Side-chain edits in a minibinder against a Streptomyces gas vesicle protein

An exposed β-strand poses a chemical problem: its backbone offers hydrogen bonds that water can also satisfy, while its side chains mix greasy and charged groups. The site considered here, on a GvpL/GvpF family gas vesicle protein from Streptomyces, consists of such a strand and nearby helices and loops. All structures and outcomes below are computed predictions, and none comes from an experiment.

The target sequence, possibly a single domain, is: MTVYVYAITGAGHPCRLDGLSGVGADPSGVRTVTADALRAVVSDVREEPRPKRRDLTAHQEVQDRLMADGTALPLRFGYTAPDDDAVRAVLEDRGQEYLAILERLDGSAEFHLRVAQAERRPA

The starting 69-residue binder is: VKITLTKRPFNGRVTTREYSSVDDLPAEVPEAARRVARDSIRKGFNVVIMRLFVNLKKGTLLSMRVIRQ

Structure prediction before any mutation:
């Protein structure tokens, strides 16, 4: 078993995860691991997931849910750790770094802007 | 022209809205992105995609990535 990590939040984040399946062929749901002032949002997976559409969608859904309820640091697809203790150790070791990043993300947004023209040919 | 804006706040709900022109875009969209959109329309690109990282409190553009097709 490996721990798949979606995001990092402050320990005060409500982390409402109801109904989220998580990544993996036999998804085990989404849960949290807390250390100090930080929380990692994670799932148990049998092996490191590859970037398939179903798992990419599940990854995005977890991050979107978290951001709807408070500031969250989204992690890249495929971030794994061997167990919860390893996750806690990272949260403890990099704690001030993650807190500073969360502070910077508060009040920021990602925009995706797609500009499409009617089908057009050069004259 | 069809402009689709998806906004993903790091502490807010994801929204998607469509606009008919660059001038109709919300004020939160930085001027640099508006200029890229206008230039891309003028040059006749079929699709231009921009990914922006924006500080909403200051209204400043933190980064922008542009893909033209």

Binder strands 1 and 3 flank the target strand running from S108 to A116, and the binder loop around F10 reaches toward target M67 and P74. Edits are always to the binder. Each variant is made from, and compared with, the current lead, which is initially the starting design.

The first variant combines I49E and L62R. In strand 3, I49 rests on target H112, while L62 in strand 4 grazes target S108. The variant ranks better and becomes the current lead. E49 hydrogen-bonds to H112 and forms a salt bridge with target R114, which plausibly outweighs placing R62 near the like charge of target R104.

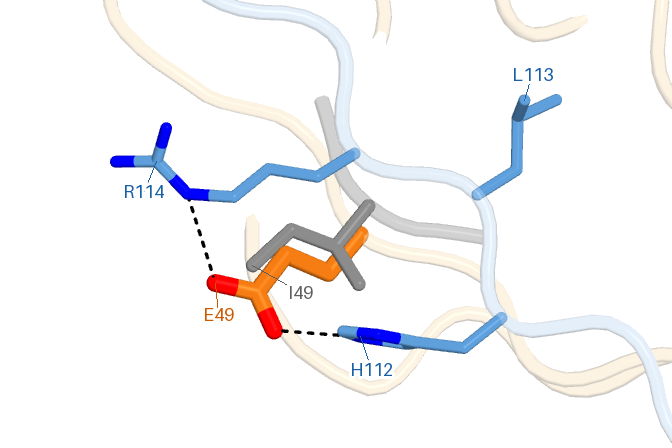
I49E is shown with target H112, L113 and R114; in the close-ups, old side chains are gray, new ones orange and target residues blue. Each close-up shows one of several predicted models, with close polar atoms joined by dashes; the text follows the consensus of the predictions, so the two can differ.

Next come R8D and E49S. R8, in strand 1, forms a salt bridge with target D64 and lies against target E110; E49 engages target H112 and R114. Predicted binding is much weaker, and the model cannot place the binder reliably. Aspartate would face an acidic patch and serine cannot make a salt bridge, so either edit could be responsible.

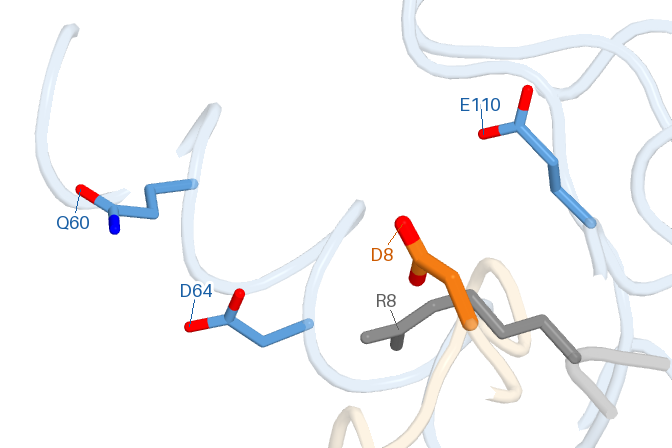
R8D is shown with target Q60, D64 and E110.

F10P replaces the loop residue that contacts target M67, P74, L105, S108 and A109, and E49D shortens the partner of target R114. The predicted effect is negative, with no dependable pose. Proline lacks both the aromatic ring and a backbone NH, and aspartate may fall short of R114.

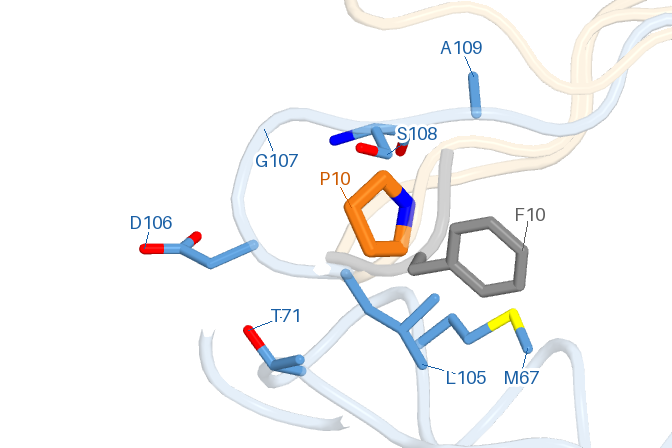
F10P, laid onto the earlier design's pose, appears with target M67, T71 and L105 through A109.

N46F alters a loop residue whose backbone bonds to target Q117. It is paired with M50E, at a strand 3 residue that meets target L113 through both backbone and side chain. This variant ranks far worse, and its placement is uncertain. A charge against leucine is a likely cost, though F46 may contribute.

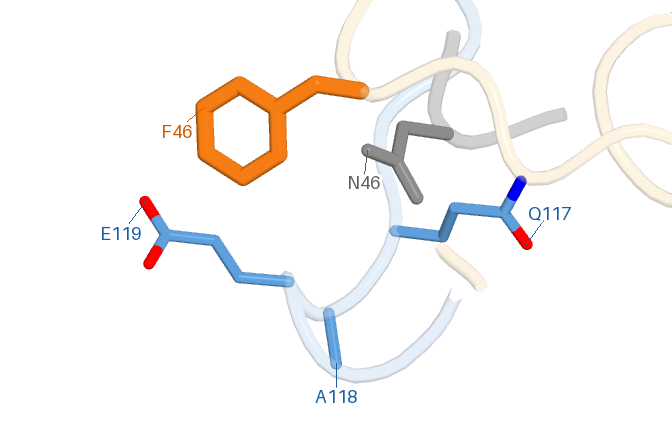
N46F is shown with target Q117, A118 and E119.

K2Y and F10K change, respectively, a strand 1 residue backbone-bonded to target A116 and the ring lying among target M67, P74 and L105. Predicted binding is weaker. Y2 keeps its backbone bond, but K10 retains only target S108, and binder N11 loses target G70 and D106. Lysine seems a poor filling for this hydrophobic hollow.

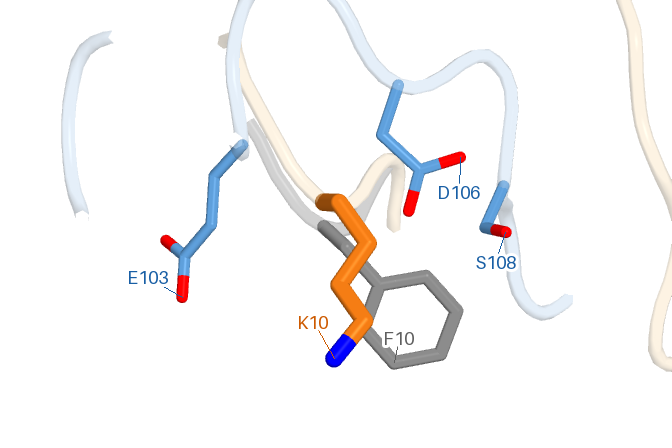
F10K appears with target E103, D106 and S108, with the old binder laid onto the new pose.

V14I enlarges a loop residue touching target D64, and A33L enlarges a helix residue that just reaches target L113. The predicted effect is strongly negative, and no trustworthy pose emerges. Leucine may crowd the binder's helix, but the contacts do not establish a cause.

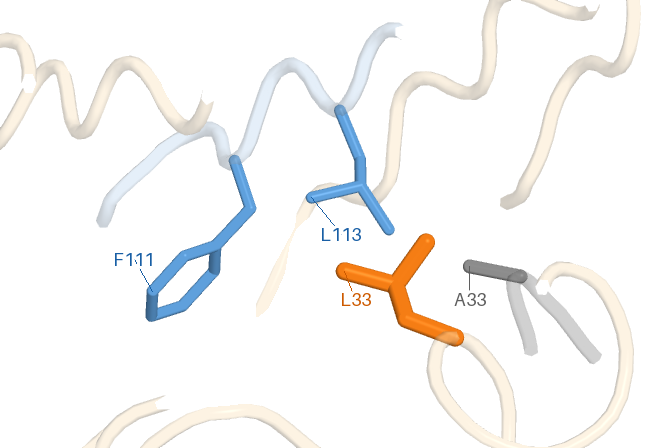
A33L is shown with target F111 and L113.

M50I and V54Y both lie in strand 3, where M50 rests against target L113 and V54 against target F111. The pair ranks much worse, leaving the binding mode unresolved. Both new residues can be hydrophobic partners, so the difficulty may be shape: branching at position 50 or bulk at 54.

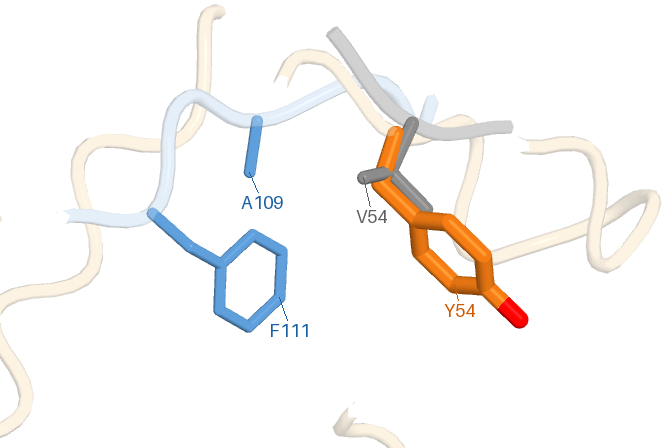
V54Y is shown with target A109 and F111.

The next variant carries F45E and L52S. Loop residue F45 bonds through its backbone to target Q117, and L52 in strand 3 lies on target F111. It ranks worse. Both positions keep their backbone bonds, but S52 gives up side-chain contact with F111, suggesting that strand pairing does not replace hydrophobic cover.

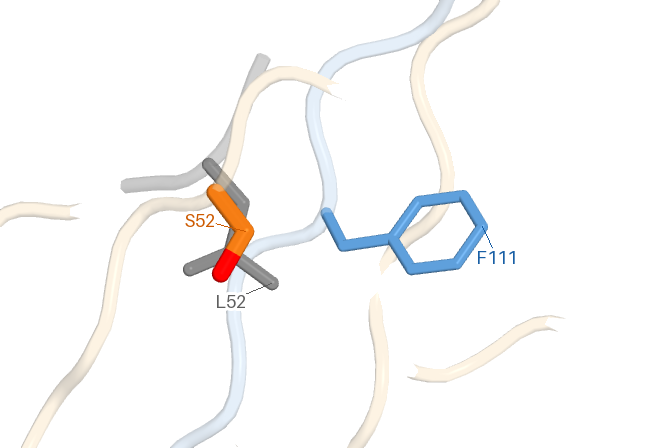
L52S is shown with target F111.

L5W changes a strand 1 residue touching target F111 and L113, and V14K changes the valine beside target D64. Predicted binding is much stronger, and this variant becomes the current lead. W5 meets the same hydrophobic pair with a larger surface, K14 forms a salt bridge with D64, and binder R8 and N11 gain hydrogen bonds to target Q63 and T71, respectively. Both edits look complementary to the target, and their shares cannot be separated.

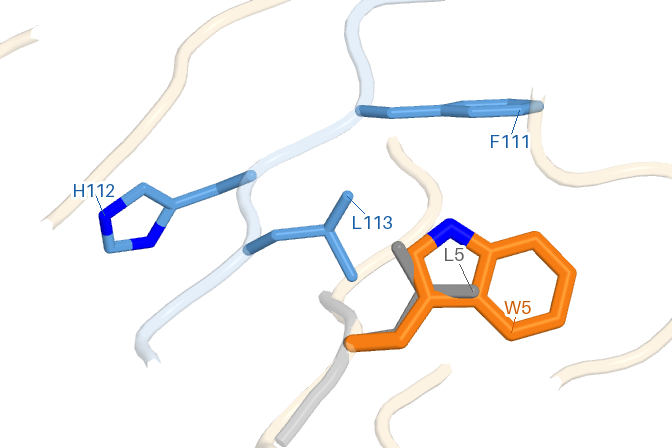
L5W is shown with target F111, H112 and L113.

G12T and F45Y affect loop residues whose backbones bond to target M67 and Q117, respectively. The predicted effect is large and negative. Both bonds survive, but binder N11 loses its contact with target G70 and its hydrogen bond to T71. The loop may need glycine's conformational freedom.

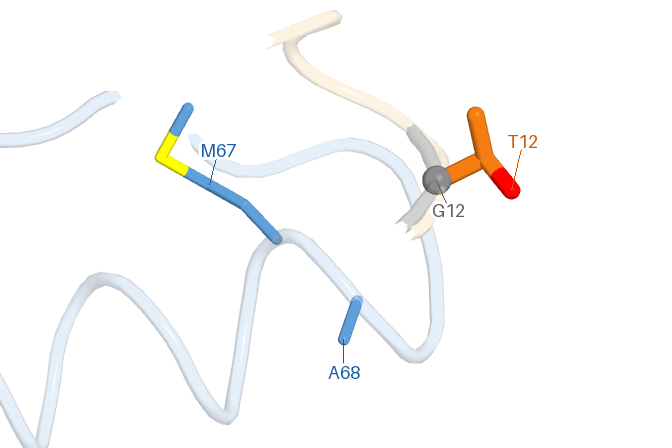
G12T is shown with target M67 and A68.

I41Y replaces a helix residue resting on target V115 and Q117, while G44D adds a side chain to a loop that skims target Q117 and R120. The ranking is essentially unchanged, so the current lead stays. Y41 makes a backbone hydrogen bond and D44 a salt bridge, both with target R121, but binder S40 and F45 lose their bonds to Q117. Gains and losses appear to cancel.

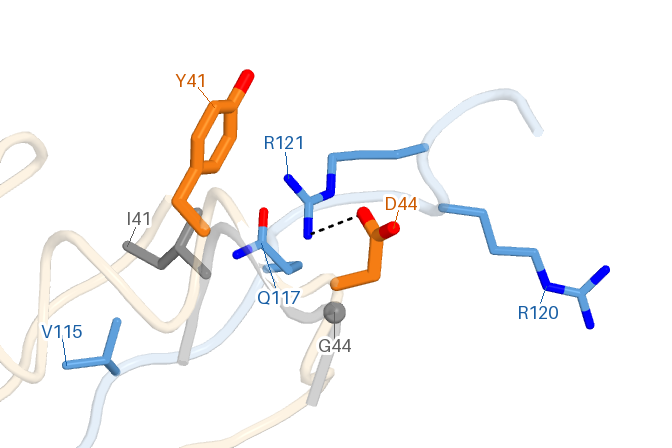
I41Y and G44D are shown with target V115, Q117, R120 and R121.

K57R is combined with R62Q. Loop residue K57 brushes target G107, and R62 sits near the positive charge of target R104. The predicted effect is positive, and both edits enter the current lead. R57 lies against G107 and forms a salt bridge with target D106, while Q62 has no persistent target contact. The added attraction, the relieved repulsion or both may account for the gain.

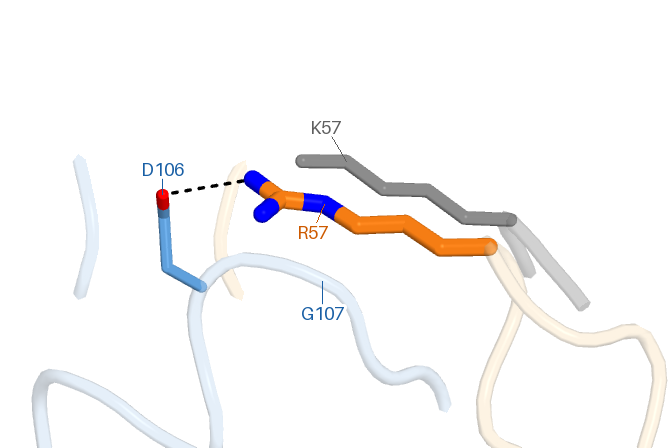
K57R is shown with target D106 and G107.

V1I changes the terminal residue, marginally in contact with target V115 through Q117. N11L removes an amide at a position that hydrogen-bonds to target T71 and D106. The variant ranks far worse and has no well-defined pose. Loss of the polar side chain at position 11 is the likelier explanation.

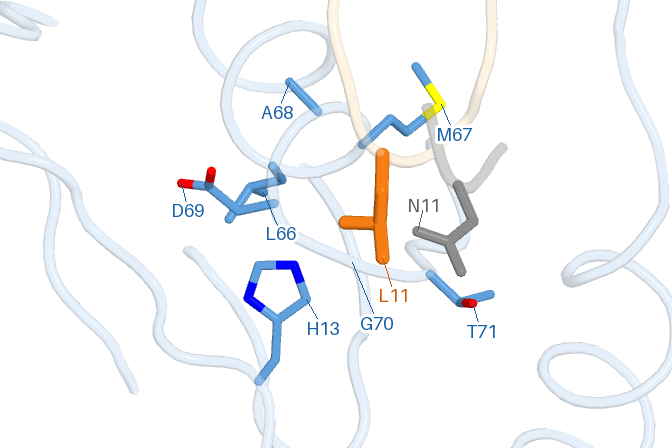
N11L, laid onto the earlier design's pose, appears with target H13 and L66 through T71.

R8F and N46Q follow. R8 now bonds to target Q63, forms salt bridges with D64 and E110, and touches M67; N46 pairs with the backbone of target Q117. Predicted binding is far weaker, with the docking uncertain. Phenylalanine cannot reproduce the arginine's polar network, although position 46 has not been changed alone.

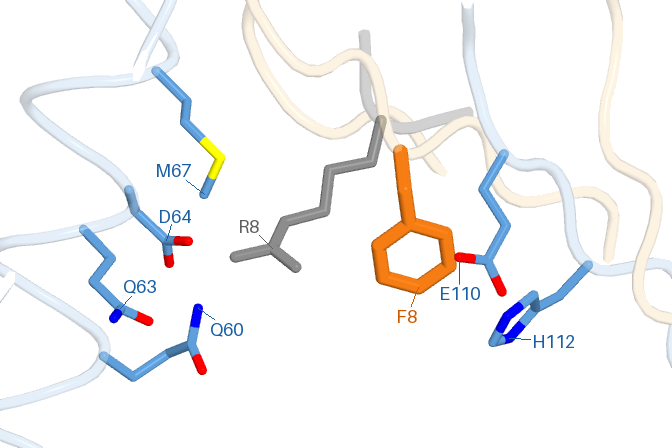
R8F is shown with target Q60, Q63, D64, M67, E110 and H112.

K14N removes a charged partner of target D64, and F53H changes a strand 3 ring lying on target L105 and S108. The combination ranks much worse, and the model settles on no reliable arrangement. A lost salt bridge and a more polar ring beside leucine could both matter.

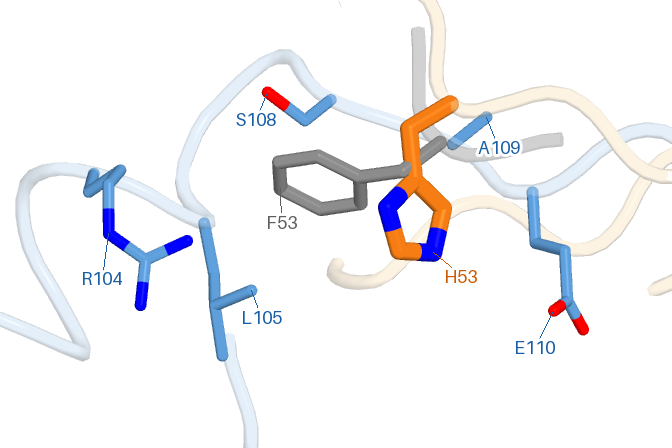
F53H is shown with target R104, L105, S108, A109 and E110.

F10H puts histidine into the hollow lined by target M67, P74 and L105, while N55E alters a strand 3 residue at the fringe of target G107 and S108. The predicted effect is sharply negative, without a credible pose. Histidine may be too small and polar here, and E55 adds a charge of unknown consequence.

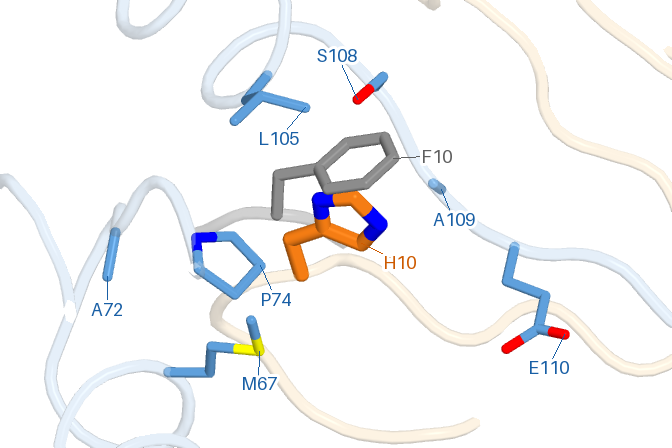
F10H is shown with target M67, A72, P74, L105, S108, A109 and E110.

F10V and N11V together replace the ring in that hollow and the neighboring residue bonded to target T71 and D106. Predicted binding is much weaker, and the binder's position is again doubtful. Valine probably underfills the hollow and offers no side-chain hydrogen bonds.

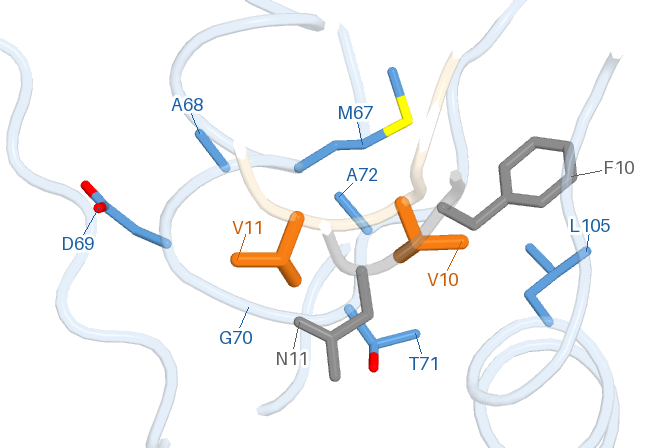
F10V and N11V, laid onto the earlier design's pose, appear with target M67 through A72 and L105.

W5K changes the ring covering target F111 and L113, and S40D changes a helix residue lightly touching target V115 and Q117. This variant ranks far worse. K5 still lies against both hydrophobic residues, D40 only grazes Q117, and binder R51 loses its salt bridge to target E110. Lysine's charged, narrow side chain probably covers the patch poorly.

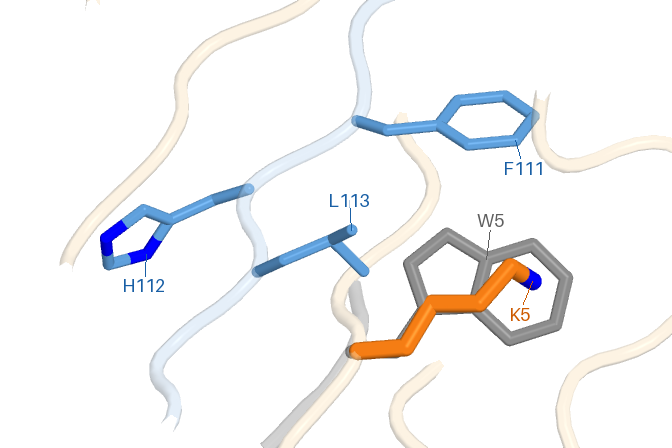
W5K is shown with target F111, H112 and L113.

The best design overall carries L5W, V14K, I49E, K57R and L62Q. It ranks far better than the start, and its interface is predicted with confidence. Its sequence is: VKITWTKRPFNGRKTTREYSSVDDLPAEVPEAARRVARDSIRKGFNVVEMRLFVNLRKGTLQSMRVIRQ

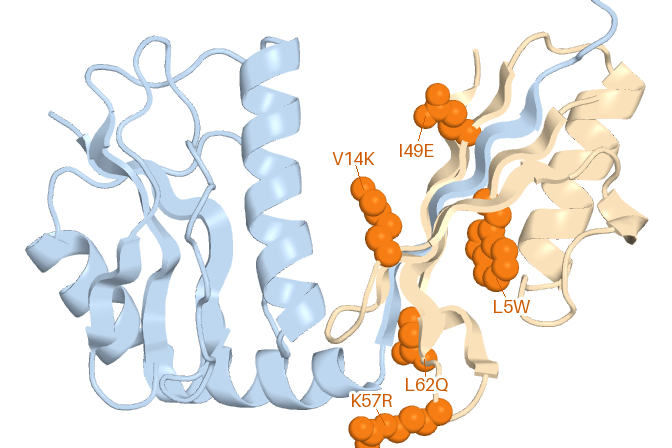
The final complex is shown with the target pale blue, the binder pale orange and side chains that differ from the start as orange spheres.

Because the edits come in pairs, preferences at single positions are inferences. The predictions favor a binder that pairs with the target strand on both sides and covers target F111 and L113 with hydrophobic side chains, here W5, M50, L52 and V54. They also favor phenylalanine at binder position 10, among target M67, P74 and L105, and at 53, beside L105, with N11 and G12 preserving the loop's polar contacts and shape.

Around this core, the predictions favor matched charges: binder R8 and K14 toward target D64, R8 and R51 toward target E110, R57 toward target D106, and E49 toward target H112 and R114. They disfavor charged or small polar residues on the hydrophobic patches, loss of the charge at binder positions 8 or 14, and possibly extra bulk at 12, 33 or 54 or a positive charge beside target R104.